Biochemist: The target is a bacterial nucleotidyltransferase family protein, possibly just one domain of it. Its site consists of a loop and the helical stretch that follows, and our starting design is a 93-residue minibinder.

Target sequence: MFLNKVCDALQTDQIPYAVVGGYAVALHGAPRGTLDVDFVIQWTLDNLIKTEKALKGLGLVSRIPVDAQSVFNFRDEYILQRNLIAWNFYDPINPSHQVDIIINYDLKGSSTKTVKTSYGSLKVLSKKDLITMKKASGRPQDLEDVKSLEST

Starting binder sequence: GPSKEAREEVVKMLKELEEKFRERVEKLPEKDQRELEEYFNFFHLAIYFTEKGHIKEALQFIKGLLEVAKEHPEVGGEEFVKVFEEIIKKLTQ

How do the two meet?

Structural biologist: The target's loop runs from R63 to D67, and its helical part presents Q69, S70, F74, E77, Y78, Q81 and R82. The binder faces them with helices 2 and 3 and the loop between. All the structures and outcomes here are computed rather than measured in experiments.

Biochemist: Call the best design so far the baseline. The first replacement is Q60Y, in binder helix 3, where the glutamine only grazes target P65, V66, D67 and S70. Is this a stronger binder than the baseline, or a weaker one?

Structural biologist: A far weaker one, by prediction. No reliable bound arrangement emerges, so there are no new contacts to read. The tyrosine ring may be too bulky so close to the target's loop.

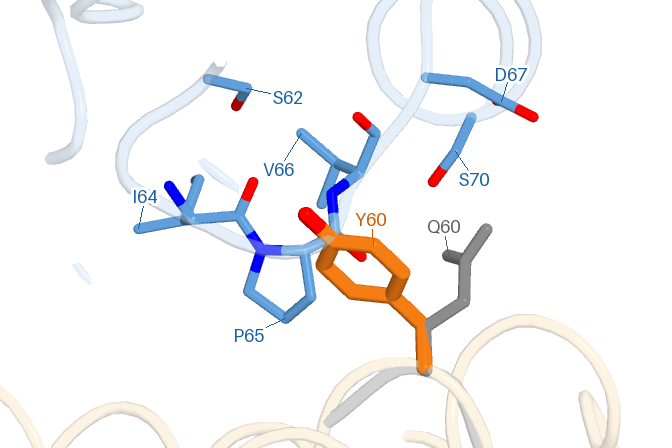
Q60Y is laid onto the earlier design's pose near target P65, V66, D67 and S70, with the old side chain gray, the new one orange and target residues blue. In every panel, a dashed line is a polar contact in that particular model; only those that persist from model to model count as bonds in the text.

Biochemist: Binder N41, in helix 2, rests against target R82. Does N41Q reduce affinity?

Structural biologist: No, predicted affinity stays about the same. Glutamine also rests against R82, so the longer amide seems to do the same job. The baseline keeps N41.

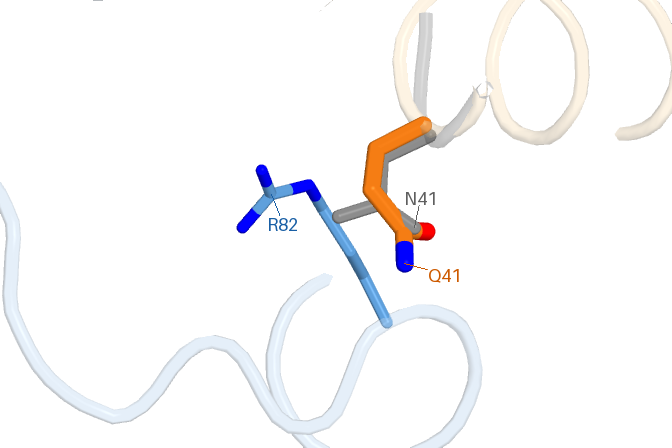
N41Q is shown beside target R82.

Biochemist: Binder F42, also in helix 2, lies against I64 and P65 of the target's loop. How do you rate F42W for binding?

Structural biologist: Beneficial, by prediction. Tryptophan covers the same residues, and elsewhere binder Q60 gains a hydrogen bond to target S70. The broader ring probably buries more of this nonpolar patch. The F42W design becomes the baseline.

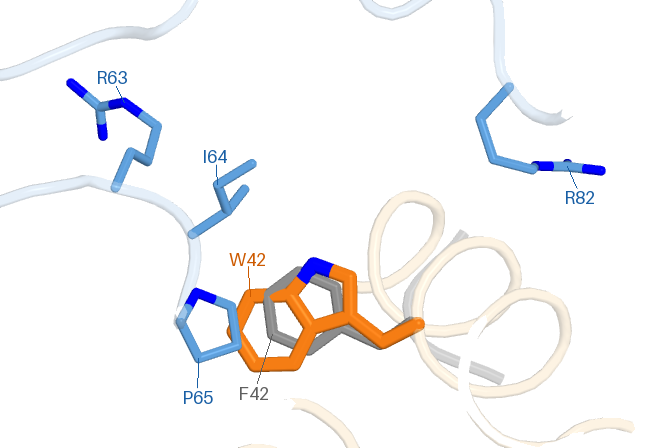
F42W is shown with target R63, I64, P65 and R82.

Biochemist: In helix 3, binder F61 contacts target P65, V66 and Y78. Would the F61S design bind less well than the baseline?

Structural biologist: Yes, it is expected to bind far less well. Serine only brushes P65. Binder E57 picks up packing and a hydrogen bond with target S70, but that apparently cannot make up for a ring spanning the target's loop and helix.

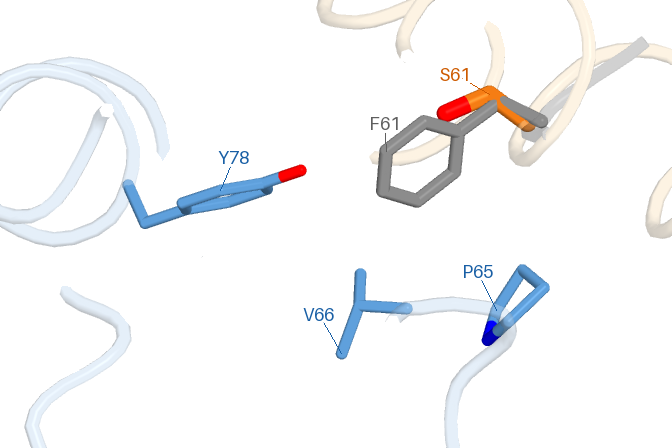
F61S is shown with target P65, V66 and Y78.

Biochemist: Binder E57, in helix 3, leans on target F74. Does E57W make a stronger binder or a weaker one?

Structural biologist: A much weaker one in the prediction, which cannot place the binder with any certainty. An aromatic neighbour might seem to invite another ring, but perhaps this position lacks the room or needs a polar group.

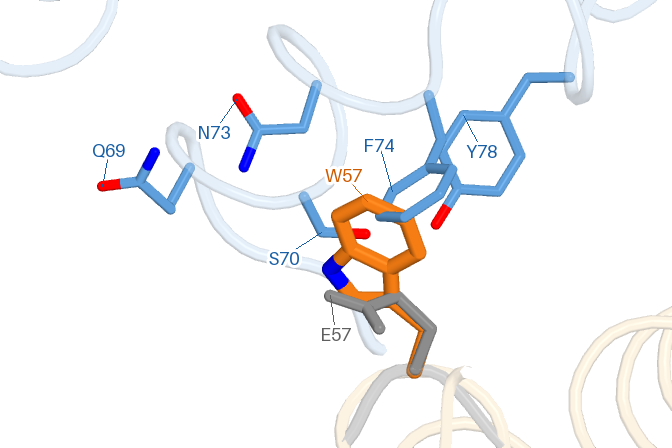
E57W is laid onto the earlier design's pose near target S70, N73, F74 and Y78.

Biochemist: Back to binder W42, on target I64 and P65. Does W42I reduce affinity?

Structural biologist: Yes, predicted affinity falls sharply, and the binder has no dependable placement. Isoleucine is hydrophobic too, but it is short and branched, so I infer that the patch needs the reach and flat face of a ring.

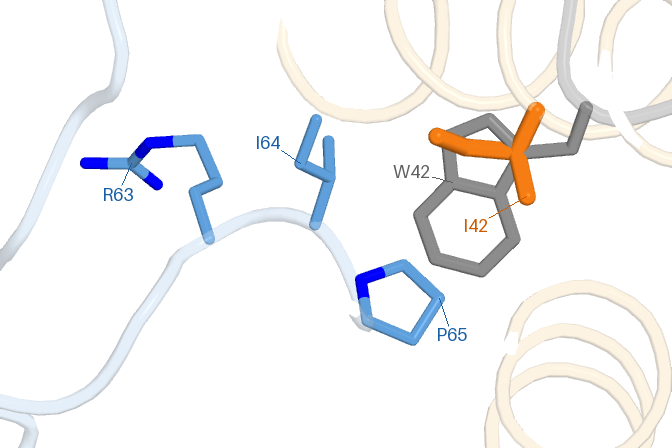
W42I is shown with target R63, I64 and P65.

Biochemist: Binder Y48, in helix 2, lies across target E77 and Q81. Rate Y48L for binding.

Structural biologist: Very harmful, according to the prediction. Leucine keeps Q81 but loses E77, and the hydrogen bond from binder Q60 to target S70 also goes. Tyrosine, with its flat ring and polar tip, probably suits these long polar side chains better.

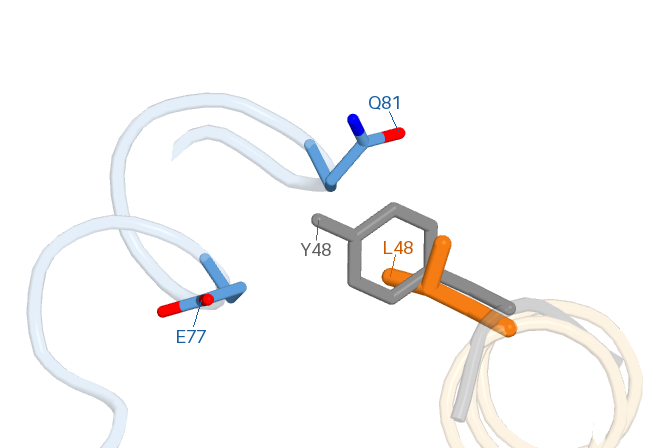
Y48L is shown with target E77 and Q81.

Biochemist: Y48G takes that same side chain away from target E77 and Q81 altogether. Would this design bind less well than the baseline?

Structural biologist: Yes, less well, as modelled. Glycine makes no lasting contact with the target, and binder Q60 again loses its bond to target S70. Yet the penalty is smaller than with leucine, which the contacts don't explain.

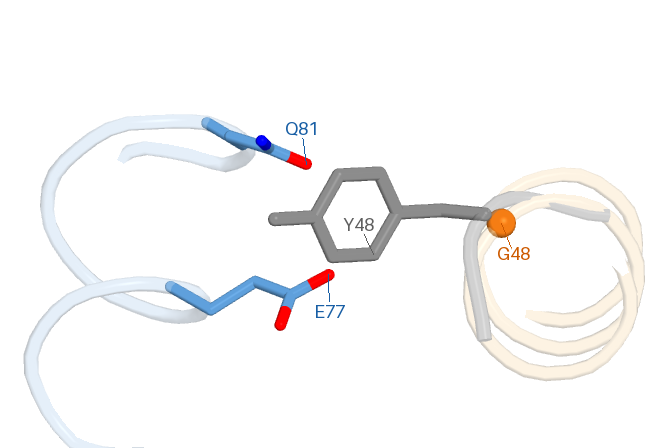
Y48G is shown with target E77 and Q81.

Biochemist: Binder H54 sits in the loop between helices 2 and 3, touching target F74. Is the H54E design stronger or weaker?

Structural biologist: Weaker, by prediction. Glutamate still touches F74, while binder E38 gains contact with target R63 and binder E57 hydrogen-bonds to target S70. Added contacts, then, need not mean a better design. Histidine's ring may simply be a better partner for F74 than a carboxylate is.

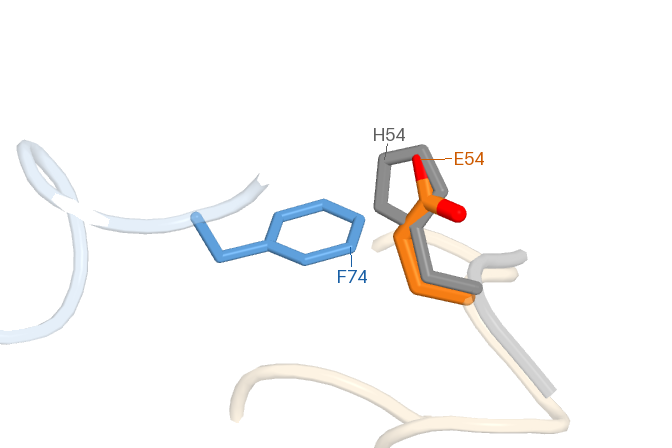
H54E is shown beside target F74.

Biochemist: Binder G64, in helix 3, makes only glancing contact with target P65. Does G64I reduce affinity?

Structural biologist: Yes, the computed loss is large, and no trustworthy complex emerges. Having no side chain may be what lets this part of the helix approach the target's loop, in which case isoleucine would push the two apart.

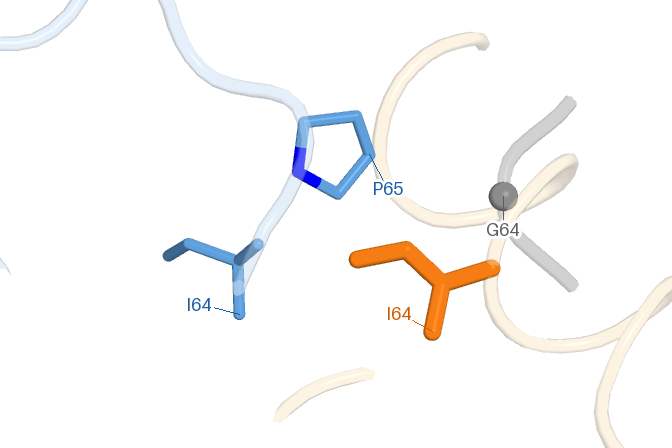
The binder's G64I is shown with the target's I64 and P65.

Biochemist: Binder F49, in helix 2, nestles against target F74 and Y78. How do you rate F49L?

Structural biologist: Most likely very harmful to binding, going by the model. Leucine holds on to F74 but no longer reaches Y78. The phenyl ring seems to complete an aromatic cluster that a smaller aliphatic side chain cannot fill.

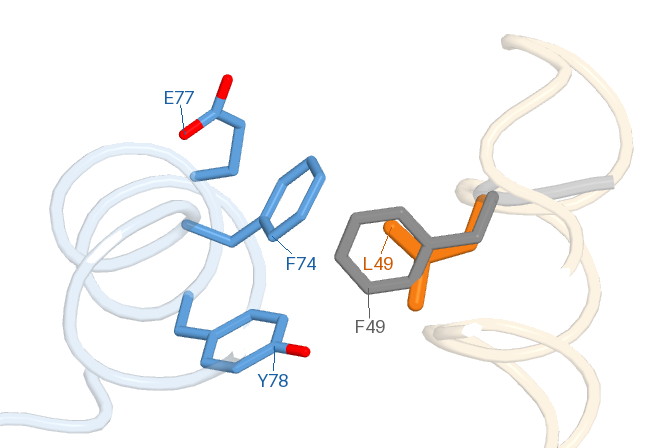
F49L is shown with target F74, E77 and Y78.

Biochemist: W42Y puts a different ring where the binder's tryptophan meets target I64 and P65. Would it bind less well than the baseline?

Structural biologist: Yes, far less well, by prediction. Tyrosine keeps those contacts and even hydrogen-bonds to the backbone of target R63, though binder Q60 loses its bond to target S70. Ring size alone is an unlikely explanation, since phenylalanine trails tryptophan by less. Perhaps stripping water from the hydroxyl costs more than the new bond returns.

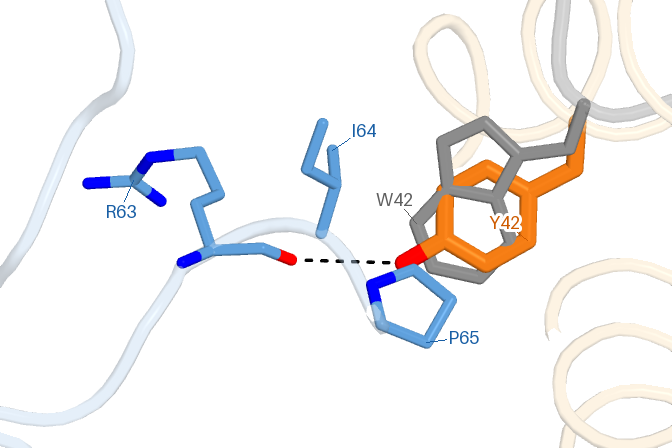
W42Y is shown with target R63, I64 and P65.

Biochemist: Take binder F61 again, against target P65, V66 and Y78. Does F61W give a stronger binder or a weaker one?

Structural biologist: A far stronger one, as computed. Tryptophan retains those contacts, extends to target I64 and forms a hydrogen bond with Y78. The indole probably fills the space between loop and helix more fully while offering its NH to a polar partner. The baseline is now F42W+F61W.

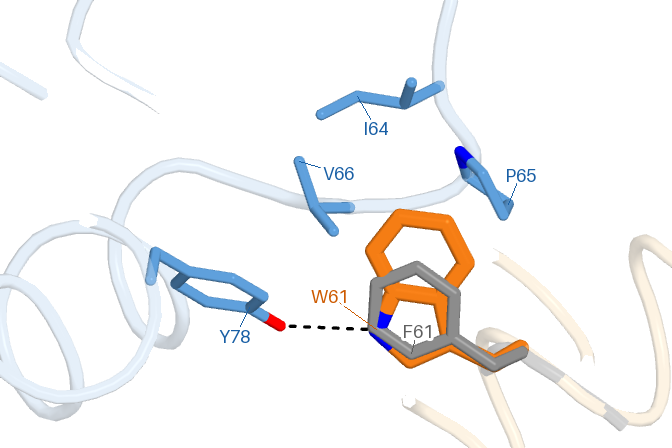
F61W is shown with target I64, P65, V66 and Y78.

Biochemist: So binder W61 touches target I64, P65 and V66 and both packs and bonds with Y78. Does W61Y reduce affinity?

Structural biologist: Yes, it greatly reduces predicted affinity. Tyrosine still contacts P65, V66 and Y78 and still hydrogen-bonds to Y78, but it loses I64. That suggests a hydrogen bond is not enough without the indole's breadth.

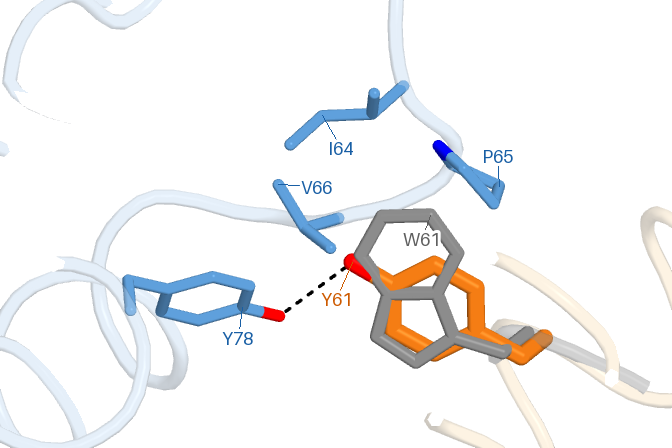
W61Y is shown with target I64, P65, V66 and Y78.

Biochemist: In this baseline, binder E57 lies against target S70 and F74 and hydrogen-bonds to S70. Rate E57F.

Structural biologist: Strongly harmful to predicted binding. Phenylalanine touches the same residues but cannot make the hydrogen bond. Since tryptophan also fares badly here, a flexible polar side chain seems to suit this spot better than a rigid ring.

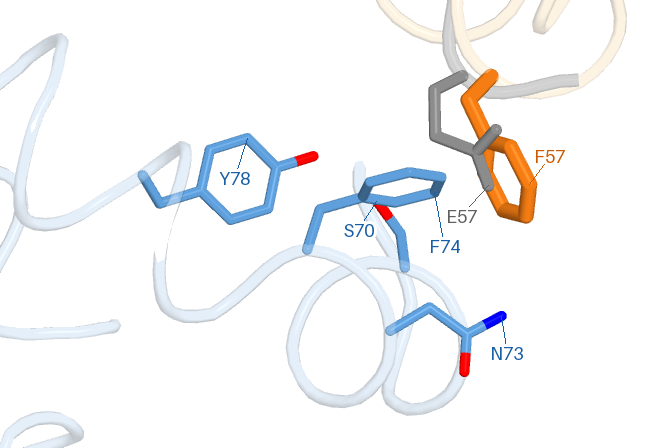
E57F is shown with target S70, N73, F74 and Y78.

Biochemist: N41D puts a negative charge where the binder's asparagine meets target R82. Would that design bind less well?

Structural biologist: No, it is expected to bind about as well. Aspartate keeps the contact and adds a salt bridge with R82, but the attraction may be offset by the cost of drawing both charges away from water. N41 stays.

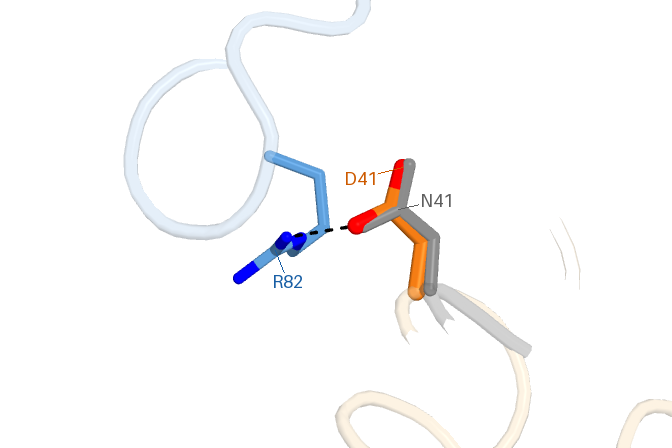
N41D is shown beside target R82.

Biochemist: Binder L45, in helix 2, sits against target Y78 and R82. Is the L45W design stronger than the baseline, or weaker?

Structural biologist: Stronger, by prediction. Tryptophan keeps Y78 and R82 and also reaches target E77 and Q81. Its wide face probably covers the carbon stems of these polar side chains along with the tyrosine ring. F42W+L45W+F61W becomes the baseline.

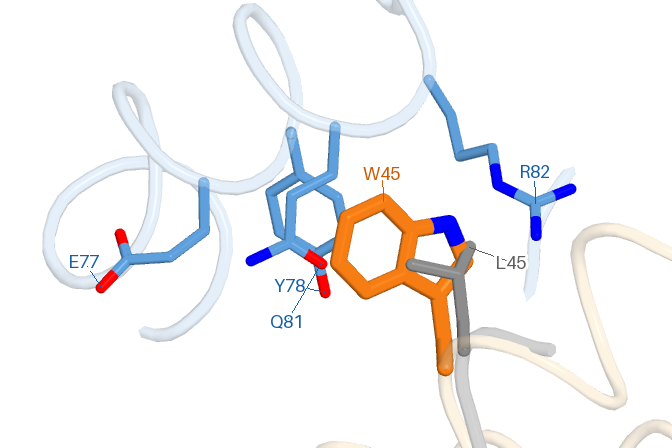
L45W is shown with target E77, Y78, Q81 and R82.

Biochemist: Binder K56, in helix 3, forms a salt bridge with target D67. Does K56F reduce affinity?

Structural biologist: No, computed affinity is roughly unchanged. The salt bridge goes, phenylalanine only skims target D67 and S70, and binder E57 stops packing against S70. The charge pair therefore seems to contribute little overall. The baseline keeps K56.

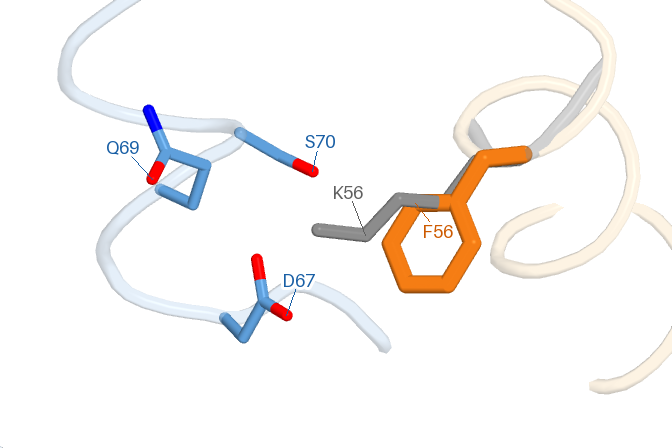
K56F is shown with target D67, Q69 and S70.

Biochemist: Which design ranks highest overall?

Structural biologist: F42W+L45W+F61W. It is predicted to bind far better than the starting design, and its interface is modelled with confidence.

Its sequence is: GPSKEAREEVVKMLKELEEKFRERVEKLPEKDQRELEEYFNWFHWAIYFTEKGHIKEALQWIKGLLEVAKEHPEVGGEEFVKVFEEIIKKLTQ

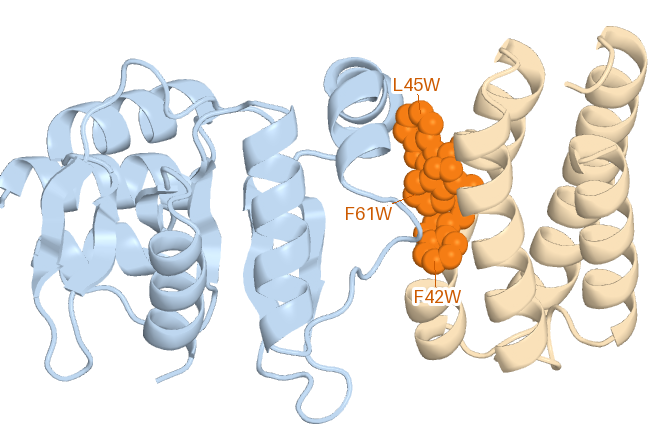
The whole final complex is shown with the target pale blue, the binder pale orange and the side chains of F42W+L45W+F61W as orange spheres.

Biochemist: What does this target want from a binder, then?

Structural biologist: The predictions favor broad aromatic side chains where the binder already makes hydrophobic contact. Binder W42 covers target I64 and P65, binder W61 links that loop to target Y78, and binder W45 spreads over target E77, Y78, Q81 and R82. They also favor keeping the binder's other rings at the site: Y48 on target E77 and Q81, F49 on target F74 and Y78, and H54 on target F74.

Around that core, they favor keeping binder E57 and Q60 polar and flexible. In the final model, E57 lies against target S70 and F74, and Q60 hydrogen-bonds to target D67 and S70. Binder H44 hydrogen-bonds to target Q81 and R82, though no replacement tests its importance. Binder positions 41 and 56 tolerate the changes tried, and gaining or losing a salt bridge there makes little predicted difference.

The predictions disfavor smaller side chains at binder positions 42, 48, 49 and 61, including tyrosine in place of W42 or W61. They also argue against glutamate at 54, aromatic rings at 57 or 60, and a bulky replacement for G64.